A tyrosine, set on a helix beside a leucine and surrounded by lysines and arginines, marked the binding site on the target, an archaeal ArsR family transcriptional regulator. A 79-residue minibinder was mutated against this site one step at a time, and each variant was compared with the reference, the best design up to that point. All structures and binding outcomes reported here were computed, and none was measured.

Target sequence: MGNLPESSLIRHEMVLRELQLPHEVELTKKSLVRWLALSLGLISPNESRTLMLDVLEALLFFHAKKEEPSIHDIFEKLGEIRKNEGVNPKAVRYHLLQLKNKGIISRKKGKYSFSLNPQNQSGDLGEALESLYIERVKSAFLNIRRALKGVK

Starting binder sequence: MSPAARKAAEQIEREINEAAALVAASKPGKSLISQDALDEIMDELLLLMHSDGTDPKELNALYNRLEAVMAEFRRKESQ

Backbone model:
Amino acid sequence: MGNLPESSLIRHEMVLRELQLPHEVELTKKSLVRWLALSLGLISPNESRTLMLDVLEALLFFHAKKEEPSIHDIFEKLGEIRKNEGVNPKAVRYHLLQLKNKGIISRKKGKYSFSLNPQNQSGDLGEALESLYIERVKSAFLNIRRALKGVK
Amino acid sequence: MSPAARKAAEQIEREINEAAALVAASKPGKSLISQDALDEIMDELLLLMHSDGTDPKELNALYNRLEAVMAEFRRKESQ
């Protein structure tokens, strides 16, 4: 392990990709989910696995219904989405954990939901995701500016 | 992670799942704190299993946390 000593100081790592949103992507839920996942840095451009995409689709389904699913609700919805492909519970929990660690979802008393900005009374997911990414950029640059002042 | 560490982690995973089943079978509402604690232990286990260079002491500490959660759960069940 050849990590730089400052690697232990990393609090968050995120990717945001500026993607065009052409009409043909908007035509299906599947293409929109892929577009969202790629834009938010949840998958890489060469990712061949679809489970993260299906997990995101399931979470968006429950969000649209204003419901907070349990892990079992998520498994059941994934069964519908994936039909005959099967669902690996450990892999699902790992993808949920990755989304949780990125600050995109939270788990409270066994229920999952998108993390919404407490100051955002509308509950708009787009606004919450924007705030998440912008505030982390702002926070990082506070320290970057301080560090730059210390370089002599 | 080493093959031995992976086997240990998989055993801990099985024990967490068994514990979660016991907690889920208990009286509704009484086990929510134990459910949350088991979810957090599983989260940490999954991070360790996807990590390079997992220290065996970390797995042992996680196992001790599991035992502590279940000891407290059993204590409350007997009240």
């Amino acid at each position: 392990m050849g990590n730089l000593p400052e690697s232990s100081l990393i609090r968050h790592e995120m990717v945001l990709r500026e993607l065009q949103l052409p009409h043909e992507v908007e035509l299906t839920k599947k293409s929109l989910v892929r577009w969202l996942a790629l834009s938010l840095g949840l998958i890489s451009p060469n990712e061949s696995r679809t489970l993260m995409l299906d997990v995101l689709e399931a979470l968006l389904f429950f969000h649209a219904k204003k419901e907070e699913p349990s892990i079992h609700d998520i498994f059941e919805k994934l069964g519908e989405i994936r039909k005959n492909e099967g669902v690996n519970p450990k892999a699902v929990r790992y993808h949920l954990l990755q989304l949780k660690n990125k600050g995109i979802i939270s788990r409270k008393k066994g229920k999952y939901s998108f993390s919404l900005n407490p100051q955002n009374q509308s509950g708009d997911l787009g606004e919450a995701l924007e705030s998440l990414y912008i505030e982390r950029v702002k926070s990082a640059f506070l320290n970057i500016r301080r560090a730059l002042k210390g370089v002599k | 992670m080493s093959p031995a560490a992976r086997k240990a982690a998989e055993q801990i995973e099985r024990e967490i799942n068994e514990a979660a089943a016991l907690v889920a079978a208990s009286k509704p509402g009484k086990s929510l704190i134990s459910q949350d604690a088991l979810d957090e232990i599983m989260d940490e286990l999954l991070l360790l299993m996807h990590s390079d260079g997992t220290d065996p002491k970390e797995l042992n500490a996680l196992y001790n946390r599991l035992e502590a959660v279940m000891a407290e759960f059993r204590r409350k069940e007997s009240q």

The starting design, which served as the first reference, bound mainly through its second helix in the model. Binder Leu46, Leu47 and His50 covered a target surface formed by Lys90, Arg93, Tyr94 and Leu97. Binder Asp39, Glu40 and Asp43 formed salt bridges among target Arg93, Lys100 and Arg107. At the margins, binder Glu13 paired with target Lys90, and binder Leu32 rested against target Lys109.

## Step 1: N17E

The predicted effect of N17E on binding was neutral. Neither Asn17 nor the glutamate replacing it in the binder's first helix made lasting contact with the target. The added negative charge found no partner on the basic site, and the mutation was not kept.

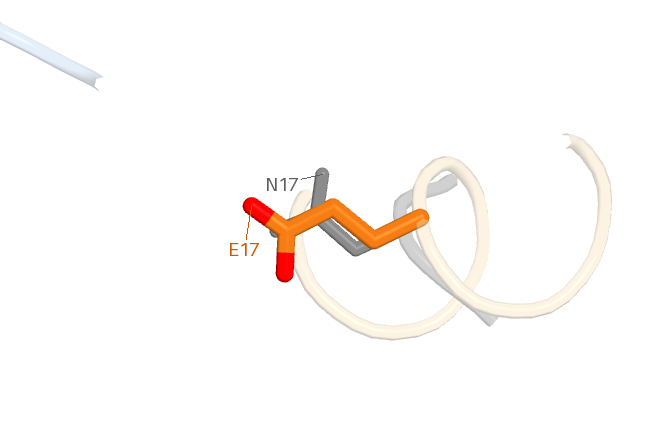
N17E in close-up, with the old side chain gray and the new one orange; target residues, blue in these views, were too distant to be drawn here. Only one of the repeated predictions is pictured each time, with dashes for its possible hydrogen bonds; some don't hold up in repeat predictions, and the text doesn't count them.

## Step 2: K30H

For the K30H variant, the predicted affinity held steady. Binder position 30 lay in a loop, where neither lysine nor histidine engaged the target consistently. Removing a positive charge there brought no evident benefit, and the reference was unchanged.

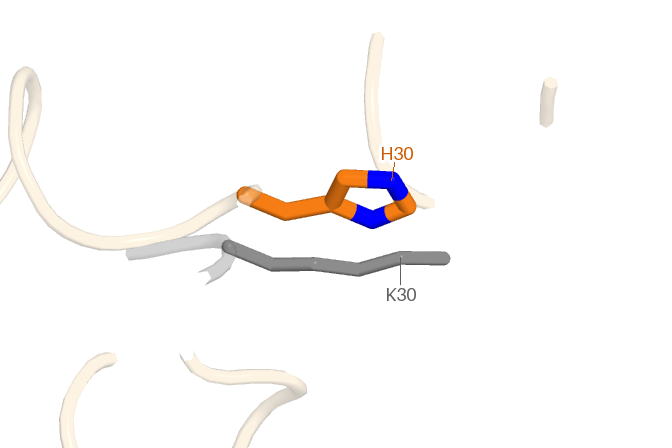
K30H in close-up, with no target residue near enough to draw.

## Step 3: H50L

Incorporating H50L was predicted to reduce affinity sharply. In the binder's second helix, His50 had rested against target Tyr94, whereas the leucine variant could not be placed reliably on the target. A flat imidazole ring may suit the aromatic tyrosine in a way that a branched aliphatic group does not. His50 was retained.

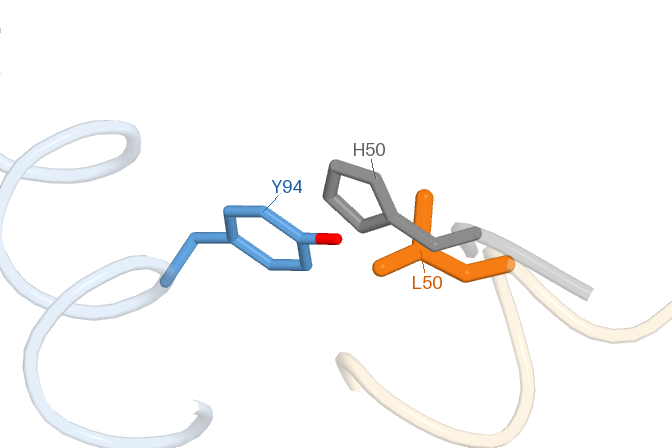
H50L shown with target Tyr94.

## Step 4: L46P

When L46P was put into the binder, predicted affinity fell steeply. Leu46, in the second helix, had nestled among target Lys90, Arg93 and Tyr94, and with proline no dependable binding mode emerged. Proline offers less nonpolar reach and lacks the amide hydrogen needed within a helix, so it probably harmed both the contact and the backbone. The variant was discarded.

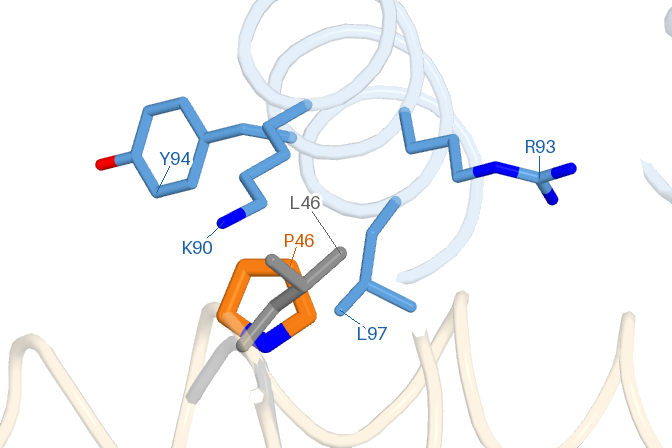
L46P shown with target Lys90, Arg93, Tyr94 and Leu97.

## Step 5: D43I

Against the reference, D43I likely lost on binding, by a wide predicted margin. Asp43, in the binder's second helix, had touched target Leu97 and formed salt bridges with target Lys100 and Arg107. The isoleucine variant's position on the target was uncertain. Although isoleucine might suit a neighboring leucine, it cannot pair with the basic residues, which plausibly explained the loss. Asp43 stayed.

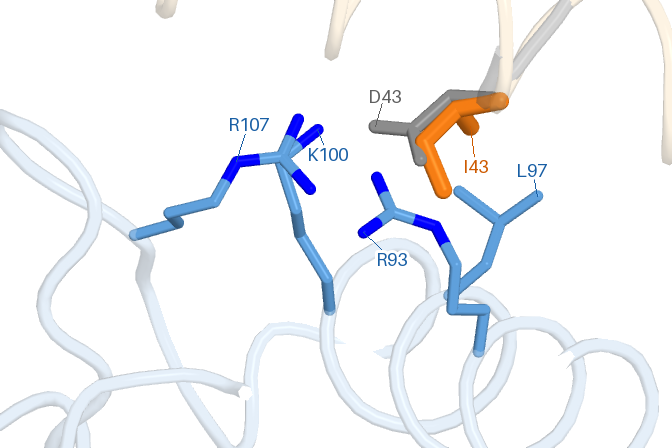
D43I, with the variant overlaid on the earlier design's pose, shown with target Arg93, Leu97, Lys100 and Arg107.

## Step 6: L46A

The predicted effect of L46A on binding was strongly negative. The contacts of binder Leu46 with target Lys90, Arg93 and Tyr94 gave way to a complex that could not be modelled with confidence. Because alanine favors helices, this result suggested that the leucine side chain itself was needed to fill the space, beyond any backbone damage caused by proline. The mutation was rejected.

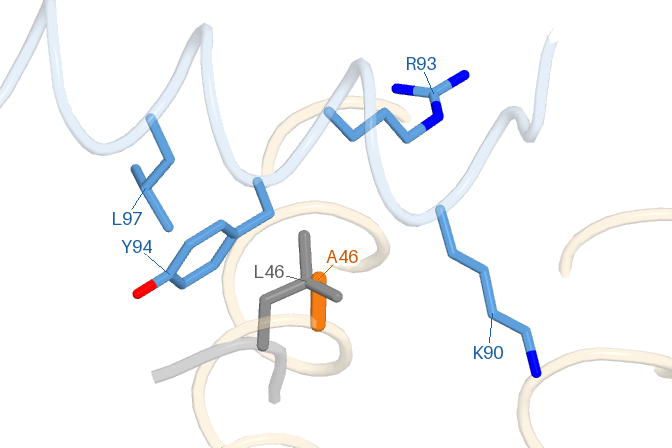
L46A shown with target Lys90, Arg93, Tyr94 and Leu97.

## Step 7: M49Q

For the M49Q variant, the predicted affinity improved. Met49, in the binder's second helix, had only grazed target Lys90, while glutamine formed a hydrogen bond with it. An amide oxygen is a better acceptor for a lysine ammonium group than methionine's sulfur, which probably made glutamine the better neighbor. This variant became the reference.

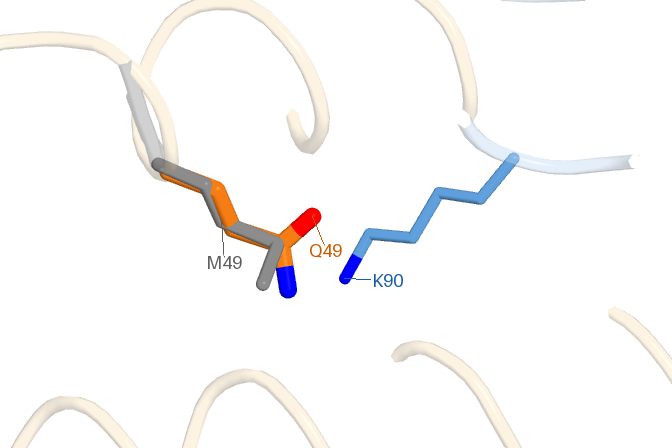
M49Q shown with target Lys90.

## Step 8: L46I

Incorporating L46I was predicted to reduce affinity. Isoleucine kept leucine's contacts with target Arg93 and Tyr94 but touched Leu97 in place of Lys90, and binder Gln49 lost its hydrogen bond to Lys90. Isoleucine has the same volume as leucine but branches nearer the backbone, so shape appeared to matter as well as bulk. The penalty was smaller than those seen for proline and alanine, but Leu46 was kept.

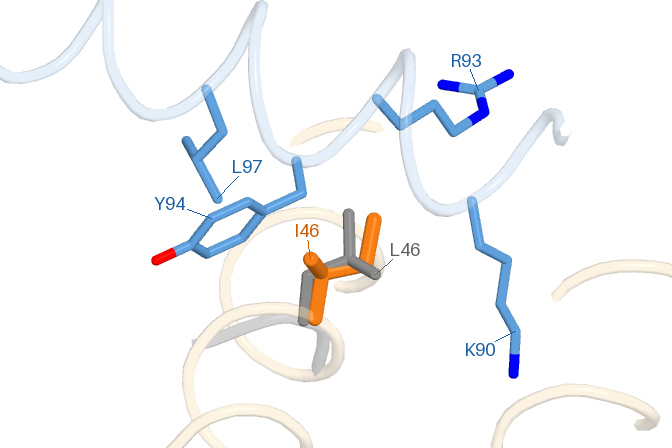
L46I shown with target Lys90, Arg93, Tyr94 and Leu97.

## Step 9: H50M

With H50M in the binder, predicted affinity fell. Methionine lay against target Tyr94 just as histidine had, so a lost contact did not explain the decline. Together with the larger penalty for leucine, the result suggested that histidine's ring or polarity was preferred, and that a flexible chain could substitute only in part. The reference stood.

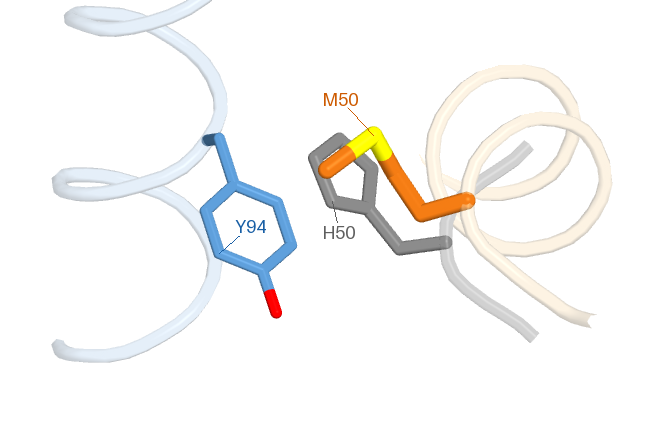
H50M shown with target Tyr94.

## Step 10: Q49Y

Against the reference, Q49Y was predicted to tie on binding. The hydrogen bond from binder Gln49 to target Lys90 was exchanged for contact between the tyrosine and that lysine. A salt bridge that binder Glu40 made with target Lys100 in the reference also disappeared. The broader aromatic surface may have offset these losses, implying that Lys90 could be engaged in more than one way. Gln49 was carried forward.

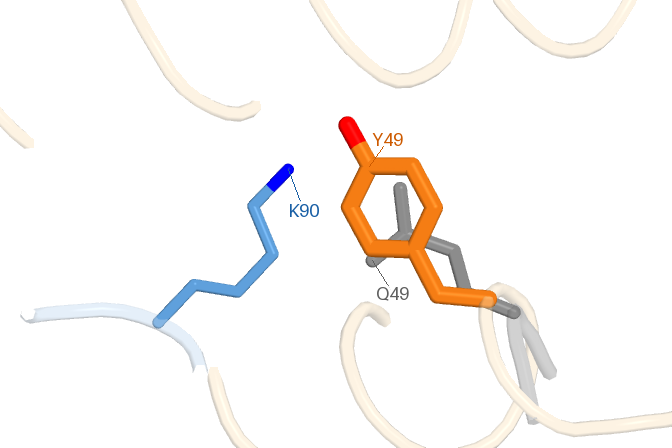
Q49Y shown with target Lys90.

## Step 11: Q11E

The predicted effect of Q11E on binding was negative. Neither glutamine nor glutamate at this position in the binder's first helix held a contact with the target, so the contacts left the decline unexplained. As in step 1, an extra acid did not help merely because the site was basic. The mutation was dropped.

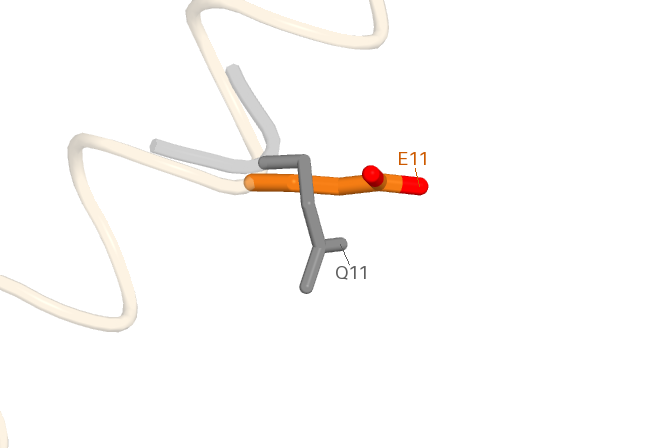
Q11E in close-up, with no target residue near enough to draw.

## Step 12: L47F

For the L47F variant, the predicted affinity declined sharply. Leu47, in the binder's second helix, had made a nonpolar contact with target Leu97, and phenylalanine left no trustworthy docked arrangement. The larger, rigid ring may have crowded this part of the target helix. Leu47 was retained.

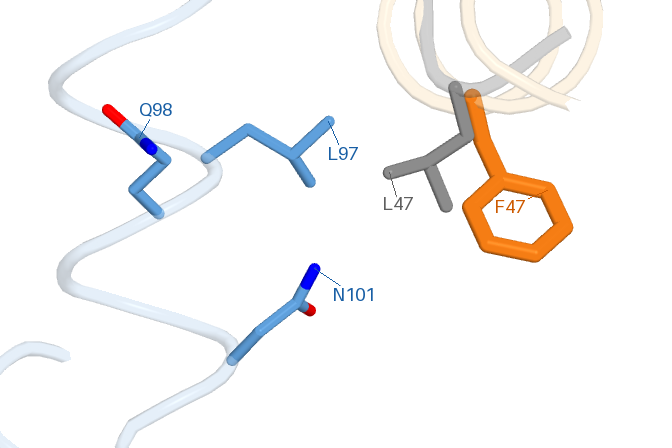
L47F shown with target Leu97, Gln98 and Asn101.

## Step 13: E44K

Incorporating E44K was predicted to boost affinity greatly. Neither residue at this position in the binder's second helix made persistent contact with the target, but the interface changed elsewhere. In the binder's third helix, Asn60 gained a hydrogen bond to target Lys90, Tyr63 settled against the same lysine, and Glu67 formed a salt bridge with target Arg93. The salt bridges from binder Glu13 to target Lys90 and from binder Glu40 to target Lys100 were lost.

The benefit therefore appeared indirect. Reversing a charge in an acidic stretch may have altered how the binder's helices sat against the target, although the contacts did not reveal a mechanism. The variant, carrying M49Q and E44K, became the reference.

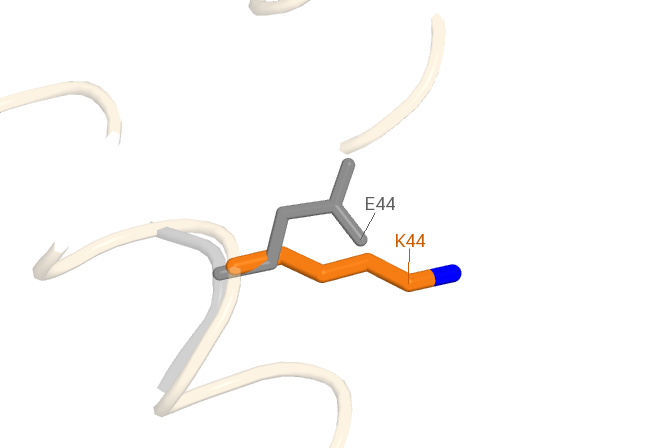
E44K in close-up, with no target residue near enough to draw.

## Step 14: D43S

When D43S was introduced, predicted affinity fell steeply. Binder Asp43 had still touched target Leu97 and bridged Lys100 and Arg107, whereas the serine variant had no well-defined placement. Since small, polar serine and nonpolar isoleucine both fared badly, the missing carboxylate was the likeliest common cause. Asp43 was kept.

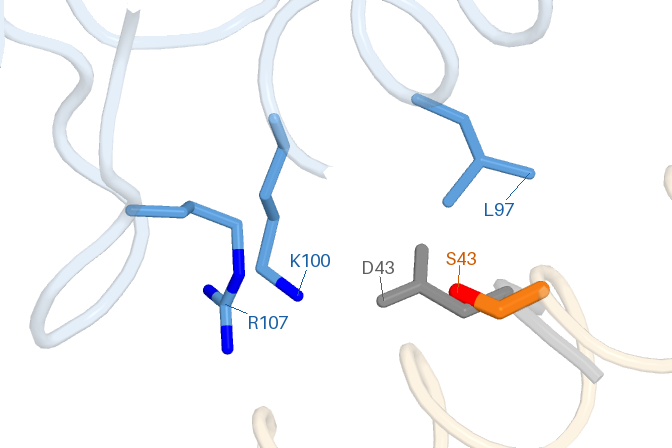
D43S shown with target Leu97, Lys100 and Arg107.

## Step 15: Y63W

Against the reference, Y63W was predicted to lose heavily on binding. Tyr63, in the binder's third helix, had lain against target Lys90 and hydrogen-bonded to its backbone. Tryptophan preserved only the packing. Binder Asn60, Glu67 and Arg74 also lost their respective contacts with target Lys90, Arg93 and His72. The bulkier indole, lacking tyrosine's hydroxyl, probably unseated the third helix. The mutation was not adopted.

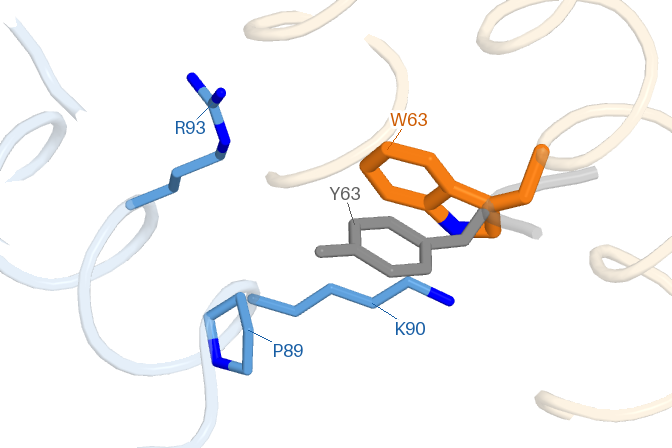
Y63W shown with target Pro89, Lys90 and Arg93.

## Step 16: M42D

The predicted effect of M42D on binding was strongly negative. Met42, in the binder's second helix, had lain along target Arg93, and aspartate formed a salt bridge with it instead. Binder Glu13 and Glu40 regained their bridges to target Lys90 and Lys100, and binder Asp39 made a backbone hydrogen bond with target Arg107. However, binder Leu46, Asn60 and Tyr63 all lost their hold on target Lys90. The new polar pairings apparently could not repay the loss of methionine's nonpolar surface and of the enclosure around that lysine. Met42 stayed.

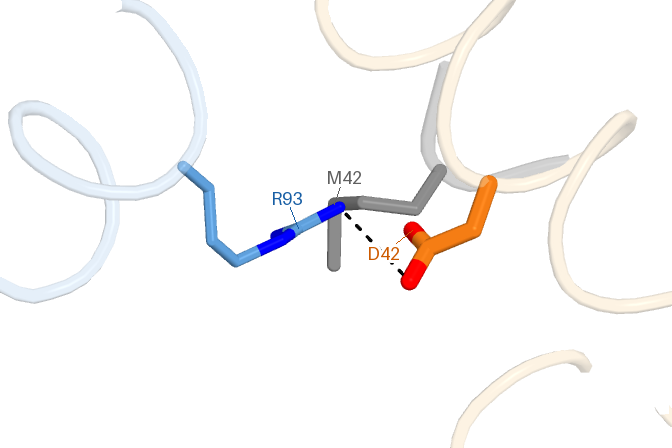
M42D shown with target Arg93.

## Step 17: E40D

For the E40D variant, the predicted affinity held steady. Both acids at this position in the binder's second helix formed a salt bridge with target Arg107. The flexible arginine presumably accommodated the shorter side chain. Glu40 remained in the reference.

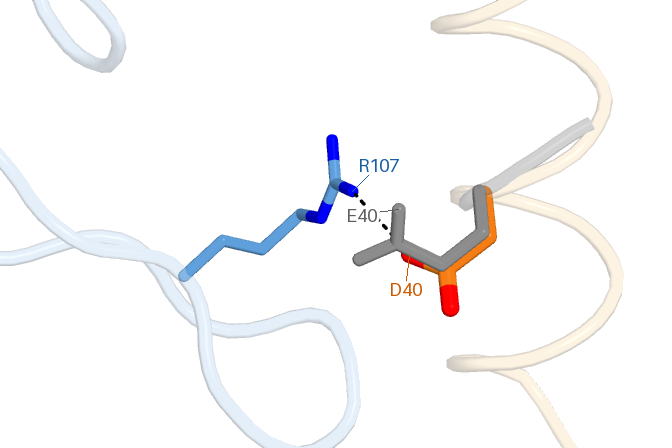
E40D shown with target Arg107.

## Step 18: E10K

Incorporating E10K was predicted to leave affinity essentially unaltered. Neither glutamate nor lysine at this position in the binder's first helix engaged the target stably. The same charge reversal had been strongly favored at position 44, so that gain seemed to depend on location rather than net charge. The mutation was not kept.

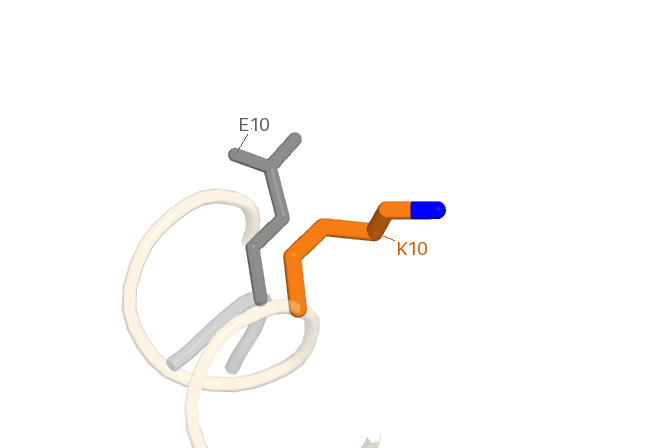
E10K in close-up, with no target residue near enough to draw.

## The resulting design

The best design was the step 13 variant, carrying E44K and M49Q. It was predicted to bind far better than the starting design, and its interface was modelled with confidence.

Final binder sequence: MSPAARKAAEQIEREINEAAALVAASKPGKSLISQDALDEIMDKLLLLQHSDGTDPKELNALYNRLEAVMAEFRRKESQ

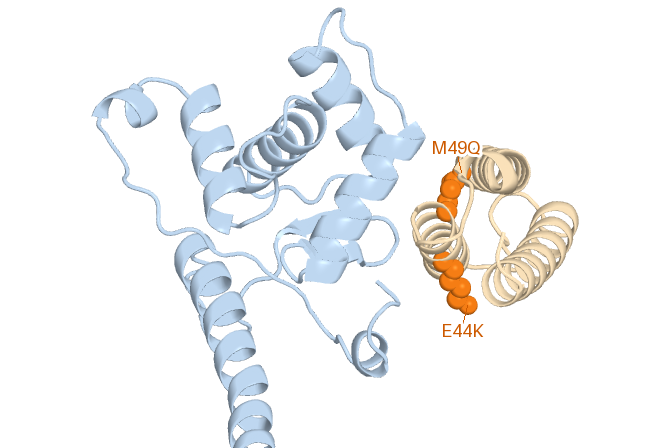
The whole final complex, with the target pale blue, the binder pale orange and the side chains that differ from the start shown as orange spheres.

## What the predictions favored

The predictions favored closely fitted side chains on the binder's second helix: leucine at 46 among target Lys90, Arg93 and Tyr94, leucine at 47 against Leu97, histidine at 50 against Tyr94, and methionine at 42 along Arg93. Beside these, they favored aspartate at binder position 43 to bridge target Lys100 and Arg107. Binder Asp39 and Glu40 also paired with Arg107, with either acid tolerated at 40. Glutamine and tyrosine served about equally at binder position 49, and in the final model Gln49 rested against target Lys90 without its earlier hydrogen bond.

Lysine at binder position 44 was favored, apparently for bringing the third helix into play. There, Tyr63 and Asn60 held target Lys90, Glu67 paired with Arg93, and Arg74 met His72, although only position 63 was tested directly. Binder Gln35 and Asp36, also untested, contacted the target loop around Lys109.

The changes to avoid were shrinking or reshaping binder Leu46, enlarging Leu47 or Tyr63, making position 50 aliphatic, and removing the charge at 43. Adding acids simply because the target site was basic was not favored either: it brought no predicted gain in the first helix and a large predicted loss when it displaced Met42.